Student: The target is a transcription factor zinc-finger domain-containing protein from Bacillota.

Target sequence: MVFCPFCEGQGLICKADIVGKNIQIYICEECDSMWKTPKIEKENCYGFGDFMKEIGLKGLWSELQNVERL

Starting minibinder: VKAIKIMKRYQRRIRRTKRYMKKVEVNLEDVKQKPKSAHLRQIEKLLKETYERLKIRLKRLIIMFKIFLKKHGLHHYLAA

Modelled complex:
Amino acid sequence: MVFCPFCEGQGLICKADIVGKNIQIYICEECDSMWKTPKIEKENCYGFGDFMKEIGLKGLWSELQNVERL
Amino acid sequence: VKAIKIMKRYQRRIRRTKRYMKKVEVNLEDVKQKPKSAHLRQIEKLLKETYERLKIRLKRLIIMFKIFLKKHGLHHYLAA
Repeated sequence: MVFCPFCEGQGLICKADIVGKNIQIYICEECDSMWKTPKIEKENCYGFGDFMKEIGLKGLWSELQNVERL
Repeated sequence: VKAIKIMKRYQRRIRRTKRYMKKVEVNLEDVKQKPKSAHLRQIEKLLKETYERLKIRLKRLIIMFKIFLKKHGLHHYLAA
């Protein structure tokens, strides 16, 4: 079980695949923080919404599949 | 001075929790408008679970905040 460093130690990190892309991400269930690697740190964080918009998507969880808590 | 710092911490935590709940609400509404598939049912389950945890967290924060404000004579901040 892995916790988000930004959610006061309470947010859980999920692994997910982006539908229609060959990209795997790690995302917090509660905030907009995401990671491209399983090394969950404050220094290597991206914004989920901004990242998804960059690749032509809306930034909604319905755009994810194989979602699993770590 | 210490009481005001603690009060502001409660206010920040409450605002943050409400913001997280709003993001979950937006995603739940999106999933509900779509035909259910296996992956959307899994996502809806996770979103509902997250929403319930946040709701319980918010209720606890508000209760603790009201108790704190009453104890320190600050309940005029309750509407803020």

Tutor: Every structure and binding effect we discuss is computed, not measured.

Student: The first round combines K23I and D30F. Binder Lys23 forms a salt bridge with target Asp32, while binder Asp30 touches target Leu60 and hydrogen-bonds to Ser62. What is the expected effect?

Tutor: Binding is expected to diminish sharply, and no reliable complex emerges. Losing polar contacts may be responsible, but the two replacements cannot be judged separately.

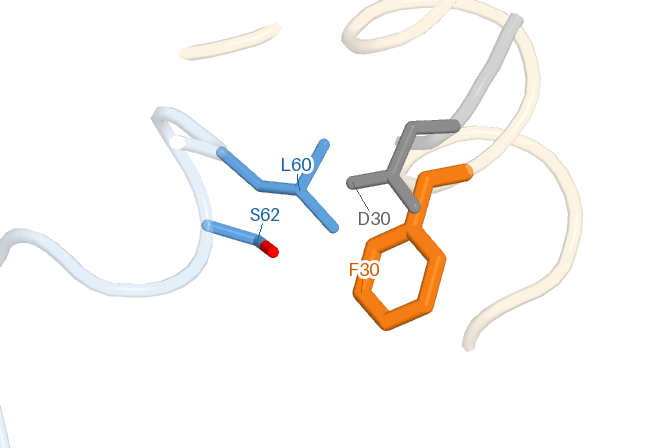
D30F is shown with the old side chain gray, the new one orange, and target Leu60 and Ser62 blue. In every panel, a dashed line is a polar contact in that particular model; only those that persist from model to model count as bonds in the text.

Student: Binder Arg9 has no steady partner, and Tyr20 rests against target Cys7, Glu30 and Cys31. Which way would R9K with Y20R move binding?

Tutor: Predicted binding stays about level, so the starting design remains the current lead. Arg20 makes a salt bridge to target Glu30, perhaps offsetting the lost cysteine contacts.

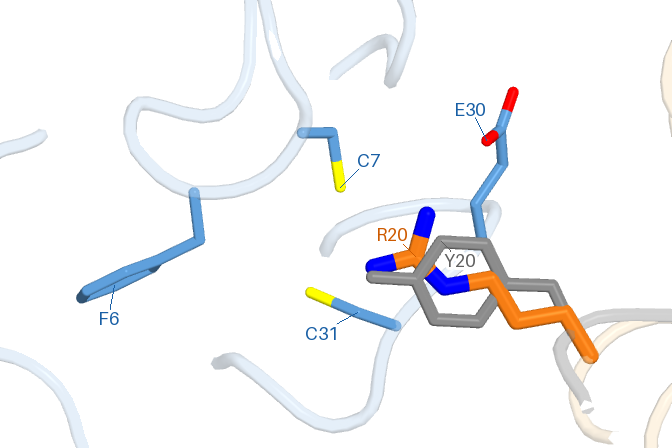
Y20R is shown with target Phe6, Cys7, Glu30 and Cys31.

Student: Is complex formation favoured by K23Y with H39F? Binder Lys23 pairs with target Asp32, and His39 touches target Gln65.

Tutor: It is predicted to be disfavoured. Tyr23 meets target Glu30 and Cys31 and hydrogen-bonds to Trp61, while Phe39 still touches target Gln65. These contacts may not repay the lost salt bridge, though either replacement could be responsible.

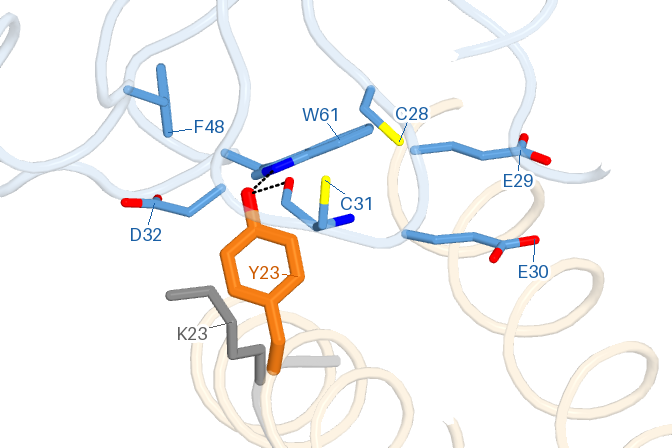
K23Y is shown with nearby target residues, including Glu30, Cys31, Asp32 and Trp61.

Student: What happens with H39R alone, replacing that histidine beside target Gln65?

Tutor: Predicted binding goes up, making this the current lead. Arg39 lies against target Val19 and Gln65 and hydrogen-bonds to the backbone of Ser62 and Leu64. Its longer side chain probably reaches carbonyls that histidine cannot. Binder Leu47 also gains contact with target Trp61.

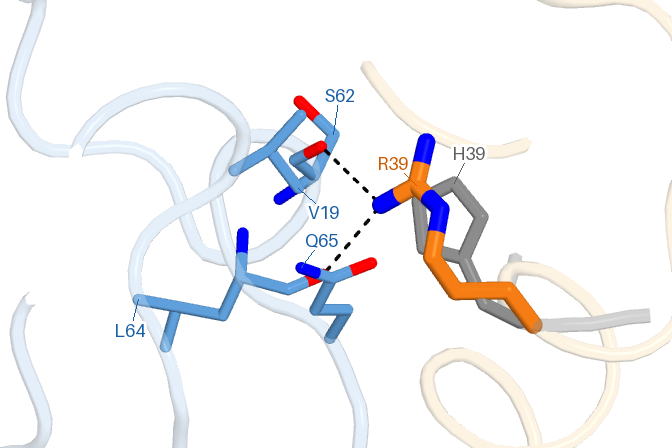
H39R is shown with target Val19, Ser62, Leu64 and Gln65.

Student: Any penalty from K36N with R39H? Binder Lys36 sits in a loop without a steady partner, and Arg39 makes those backbone bonds.

Tutor: Yes, a predicted penalty, so Arg39 stays. Asn36 finds no partner, and His39 keeps only target Gln65. This mirrors the previous round and points to the lost arginine contacts.

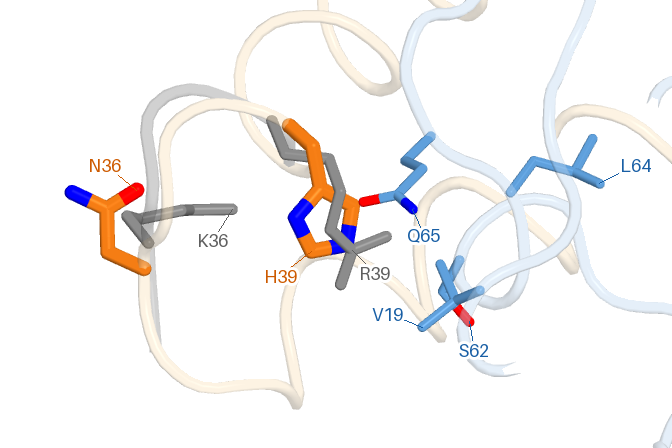
R39H and K36N are shown with target Val19, Ser62, Leu64 and Gln65.

Student: Binder Asn27 leans on target Trp61 and hydrogen-bonds to its backbone. What should I expect from N27V?

Tutor: Much weaker predicted binding, with no dependable placement of the binder. Valine's side chain cannot hydrogen-bond, which suggests that this bond anchors the first helix.

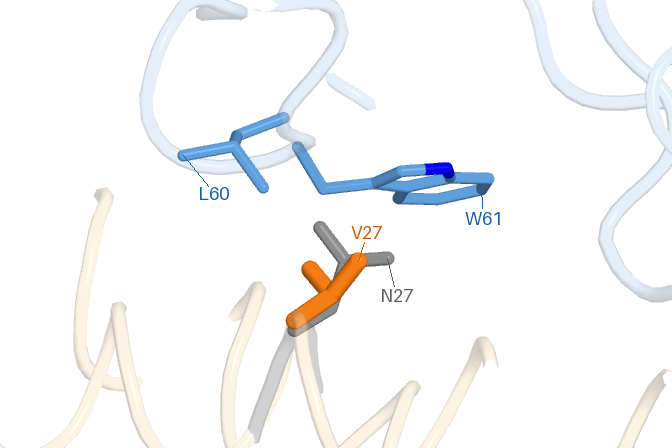
N27V is overlaid on the earlier design's pose, beside target Leu60 and Trp61.

Student: Binder Leu46 nestles against target Val67 and Arg69. In what direction would L46Y move binding?

Tutor: Downward, in the prediction. Tyr46 keeps both partners, but binder Thr50 loses its hydrogen bond and packing with target Glu29. The bulkier ring may disturb this neighbour one helical turn away.

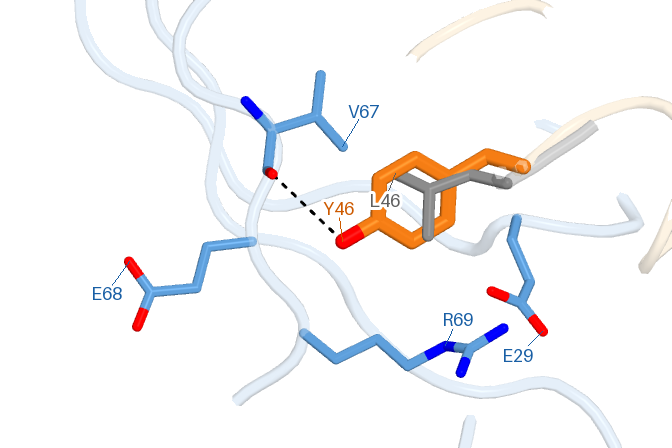
L46Y is shown with target Glu29, Val67, Glu68 and Arg69.

Student: In the current lead, Lys23 only grazes target Cys31 and Asp32, and Leu47 touches target Trp61. Does K23R with L47R favour or disfavour the complex?

Tutor: The prediction favours it, and both replacements join the current lead. Arg23 settles against target Asp32, while Arg47 keeps target Trp61 and hydrogen-bonds to the backbone of Glu29. Long, positive side chains plausibly suit this acidic patch, though neither earns the credit alone.

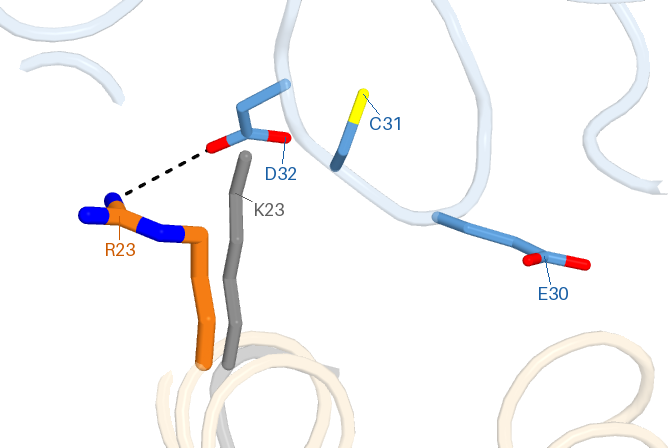
K23R is shown with target Glu30, Cys31 and Asp32.

Student: What happens with D30G and R53L? Binder Asp30 contacts target Leu60 and Ser62, and Arg53 pairs with target Glu29 close to the like charge of Arg69.

Tutor: Modelled binding falls steeply, leaving no convincing complex. Any relief from repulsion seems outweighed by removing a salt bridge and a hydrogen bond, and glycine may also loosen the helix.

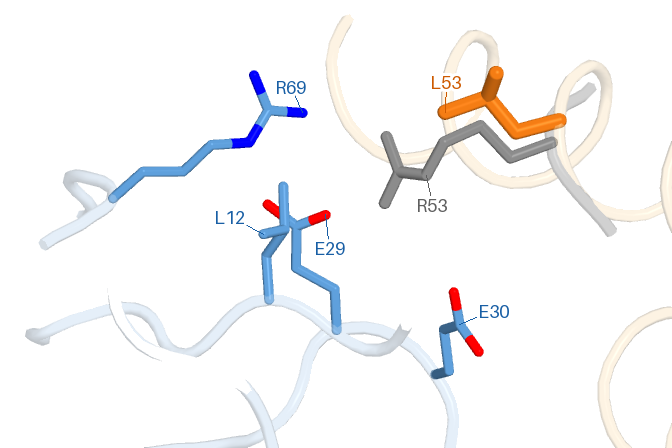
R53L is overlaid on the earlier design's pose, beside target Leu12, Glu29, Glu30 and Arg69.

Student: Binder Glu52 has no lasting target contact. Any penalty from E52M?

Tutor: No real penalty or bonus is predicted, and Glu52 stays. Met52 does not engage the target either, which probably explains the indifference.

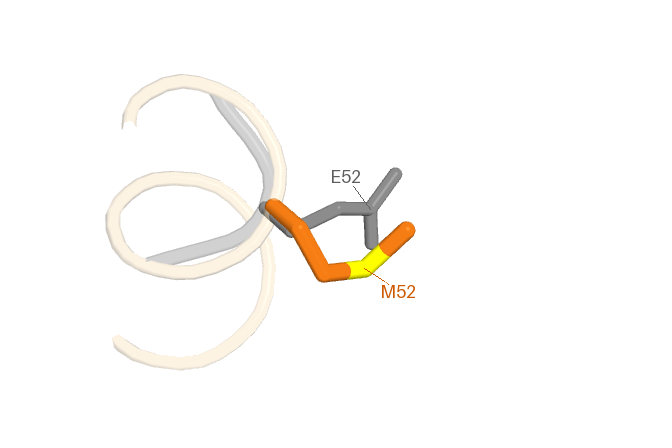
E52M is shown, with no target residue near enough to draw.

Student: What is the expected effect of N27R with T50V? Binder Asn27 bonds to the backbone of target Trp61, and Thr50 touches target Glu29 and Glu30, hydrogen-bonding to the former.

Tutor: Binding is expected to diminish greatly, and the arrangement is too uncertain to read contacts from. Valine lacks threonine's hydroxyl, and arginine may be too long to reproduce asparagine's bond.

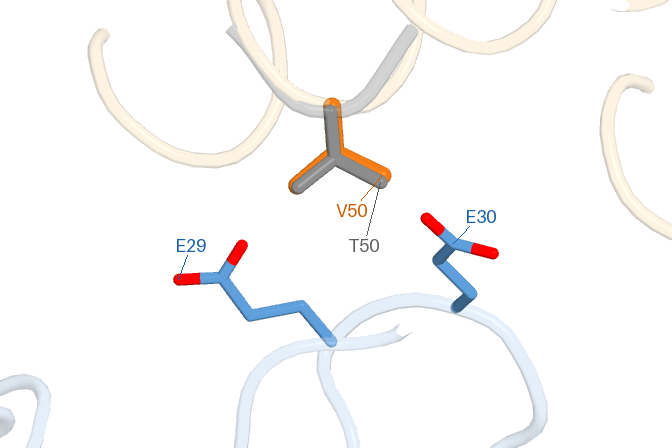
T50V is overlaid on the earlier design's pose, beside target Glu29 and Glu30.

Student: Binder Asp30 bonds to target Ser62, while Arg57 bonds to target Gln10 and pairs with target Glu30. Where would D30Y with R57D take binding?

Tutor: Far downward, by prediction, with no trustworthy docking. Asp57 would put negative charge near target Glu30, and Tyr30 may fit poorly against target Ser62. Either could be costly.

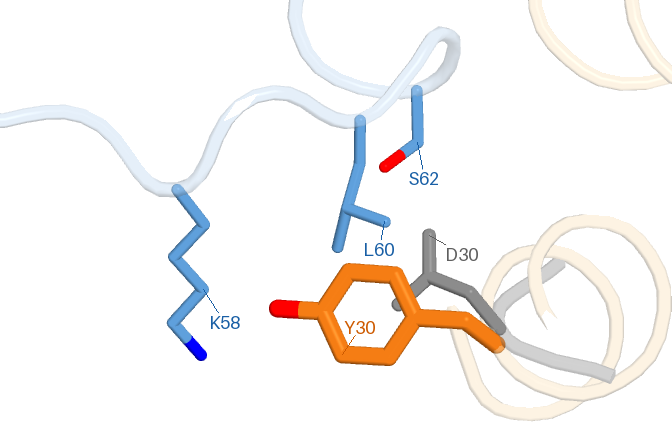
D30Y is overlaid on the earlier design's pose, beside target Lys58, Leu60 and Ser62.

Student: Is the complex favoured by D30N with I43D? Binder Asp30 meets target Leu60 and Ser62, and Ile43 sits among target Trp61, Leu64 and Val67.

Tutor: It is strongly disfavoured in the prediction, with no clear binding mode. Burying a charge in that hydrophobic patch is a likely cause, although the milder D30N may contribute.

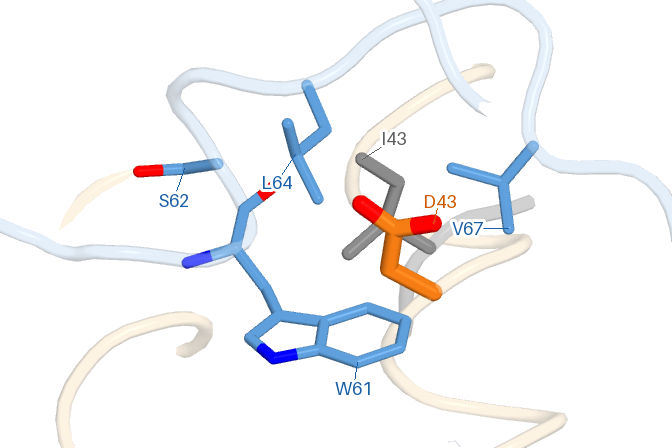
I43D is shown with target Trp61, Ser62, Leu64 and Val67.

Student: Binder Lys34 brushes target Ser62, and Leu54 lies against target Glu30. What happens with K34G and L54M?

Tutor: Predicted binding drops a long way. Gly34 has no steady partner, while Met54 still touches target Glu30. These small contact changes do not explain so large a loss.

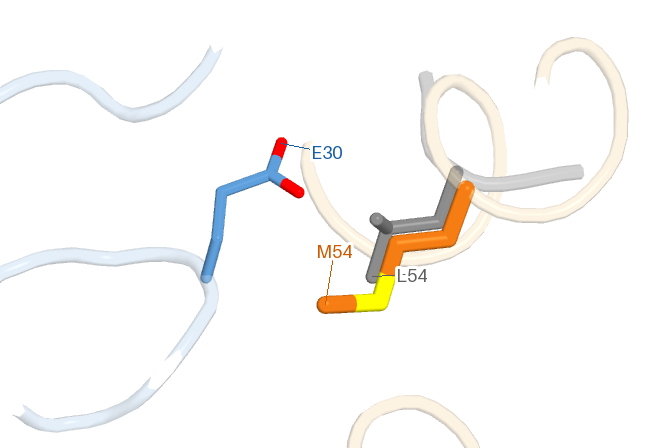
L54M is shown with target Glu30.

Student: Any penalty from K34L alone, at that same glancing contact with target Ser62?

Tutor: Essentially none is predicted, nor a bonus, so Lys34 stays. Leu34 also just skims the serine. Lysine therefore seems dispensable, and the previous loss may reflect glycine's flexibility, the methionine, or both.

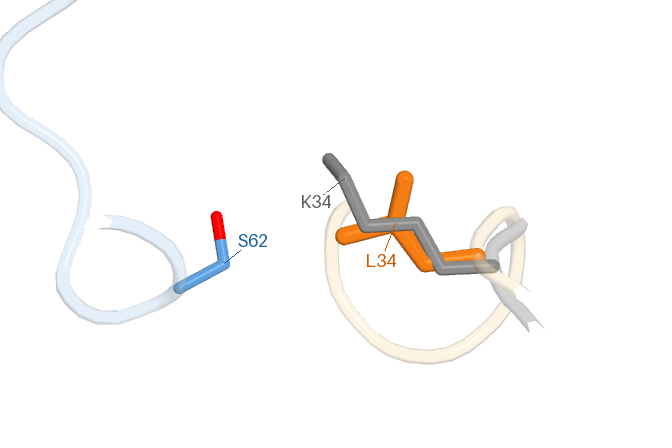
K34L is shown with target Ser62.

Student: Binder Tyr20 now touches target Glu30 and Cys31, and Gln42 hardly reaches target Val67. What should I expect from Y20N with Q42N?

Tutor: They are expected to enhance binding, and both are kept. Asn20 retains the tyrosine's partners, and Asn42 hydrogen-bonds to the backbone of target Val67. Binder Arg16 trades its salt bridge with target Glu8 for a bond to the backbone of target Phe6, and binder Arg23 gains one to that of target Glu30. Smaller side chains may allow a closer fit, though their separate contributions are unknown.

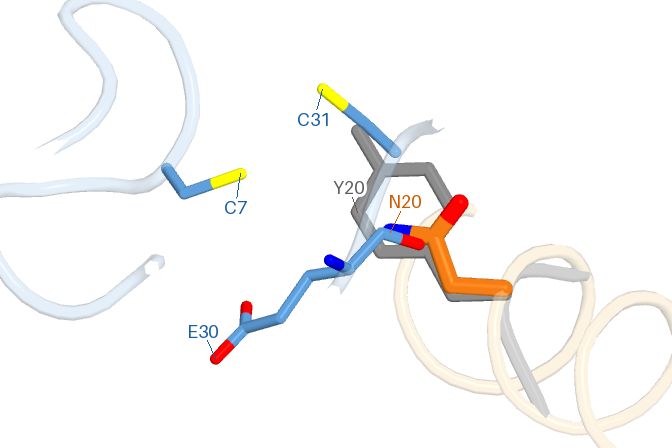
Y20N is shown with target Cys7, Glu30 and Cys31.

Student: Which design is best overall?

Tutor: The one carrying Y20N, K23R, H39R, Q42N and L47R. It is predicted to bind far better than the start, with a confidently modelled interface.

Its sequence: VKAIKIMKRYQRRIRRTKRNMKRVEVNLEDVKQKPKSARLRNIEKLRKETYERLKIRLKRLIIMFKIFLKKHGLHHYLAA

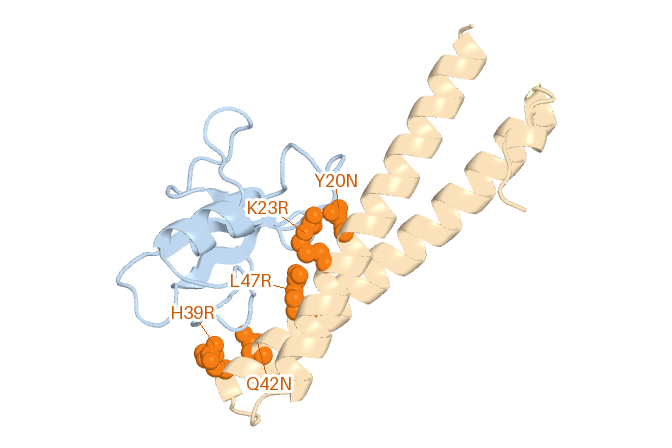
The final complex shows the target in pale blue and the binder in pale orange, with side chains changed from the start as orange spheres.

Student: What does this target want from a binder?

Tutor: The predictions favour side chains that hydrogen-bond to its backbone. Single replacements support binder Arg39 and Asn27 most clearly. Arg23 with Arg47, and the compact Asn20 with Asn42, are supported as pairs.

They also appear to favour positive residues, including binder Arg53 and Arg57, around target Glu29, Glu30 and Asp32, and aliphatic ones at binder positions 43 and 46 against the target's Trp61 and Val67 patch. Binder Asp30 seems worth keeping beside target Ser62, though it is never replaced alone.

They discourage valine at binder position 27 and tyrosine at 46. Less certainly, because the evidence comes from pairs, they argue against acidic residues at 43 or 57 and glycine at 30 or 34.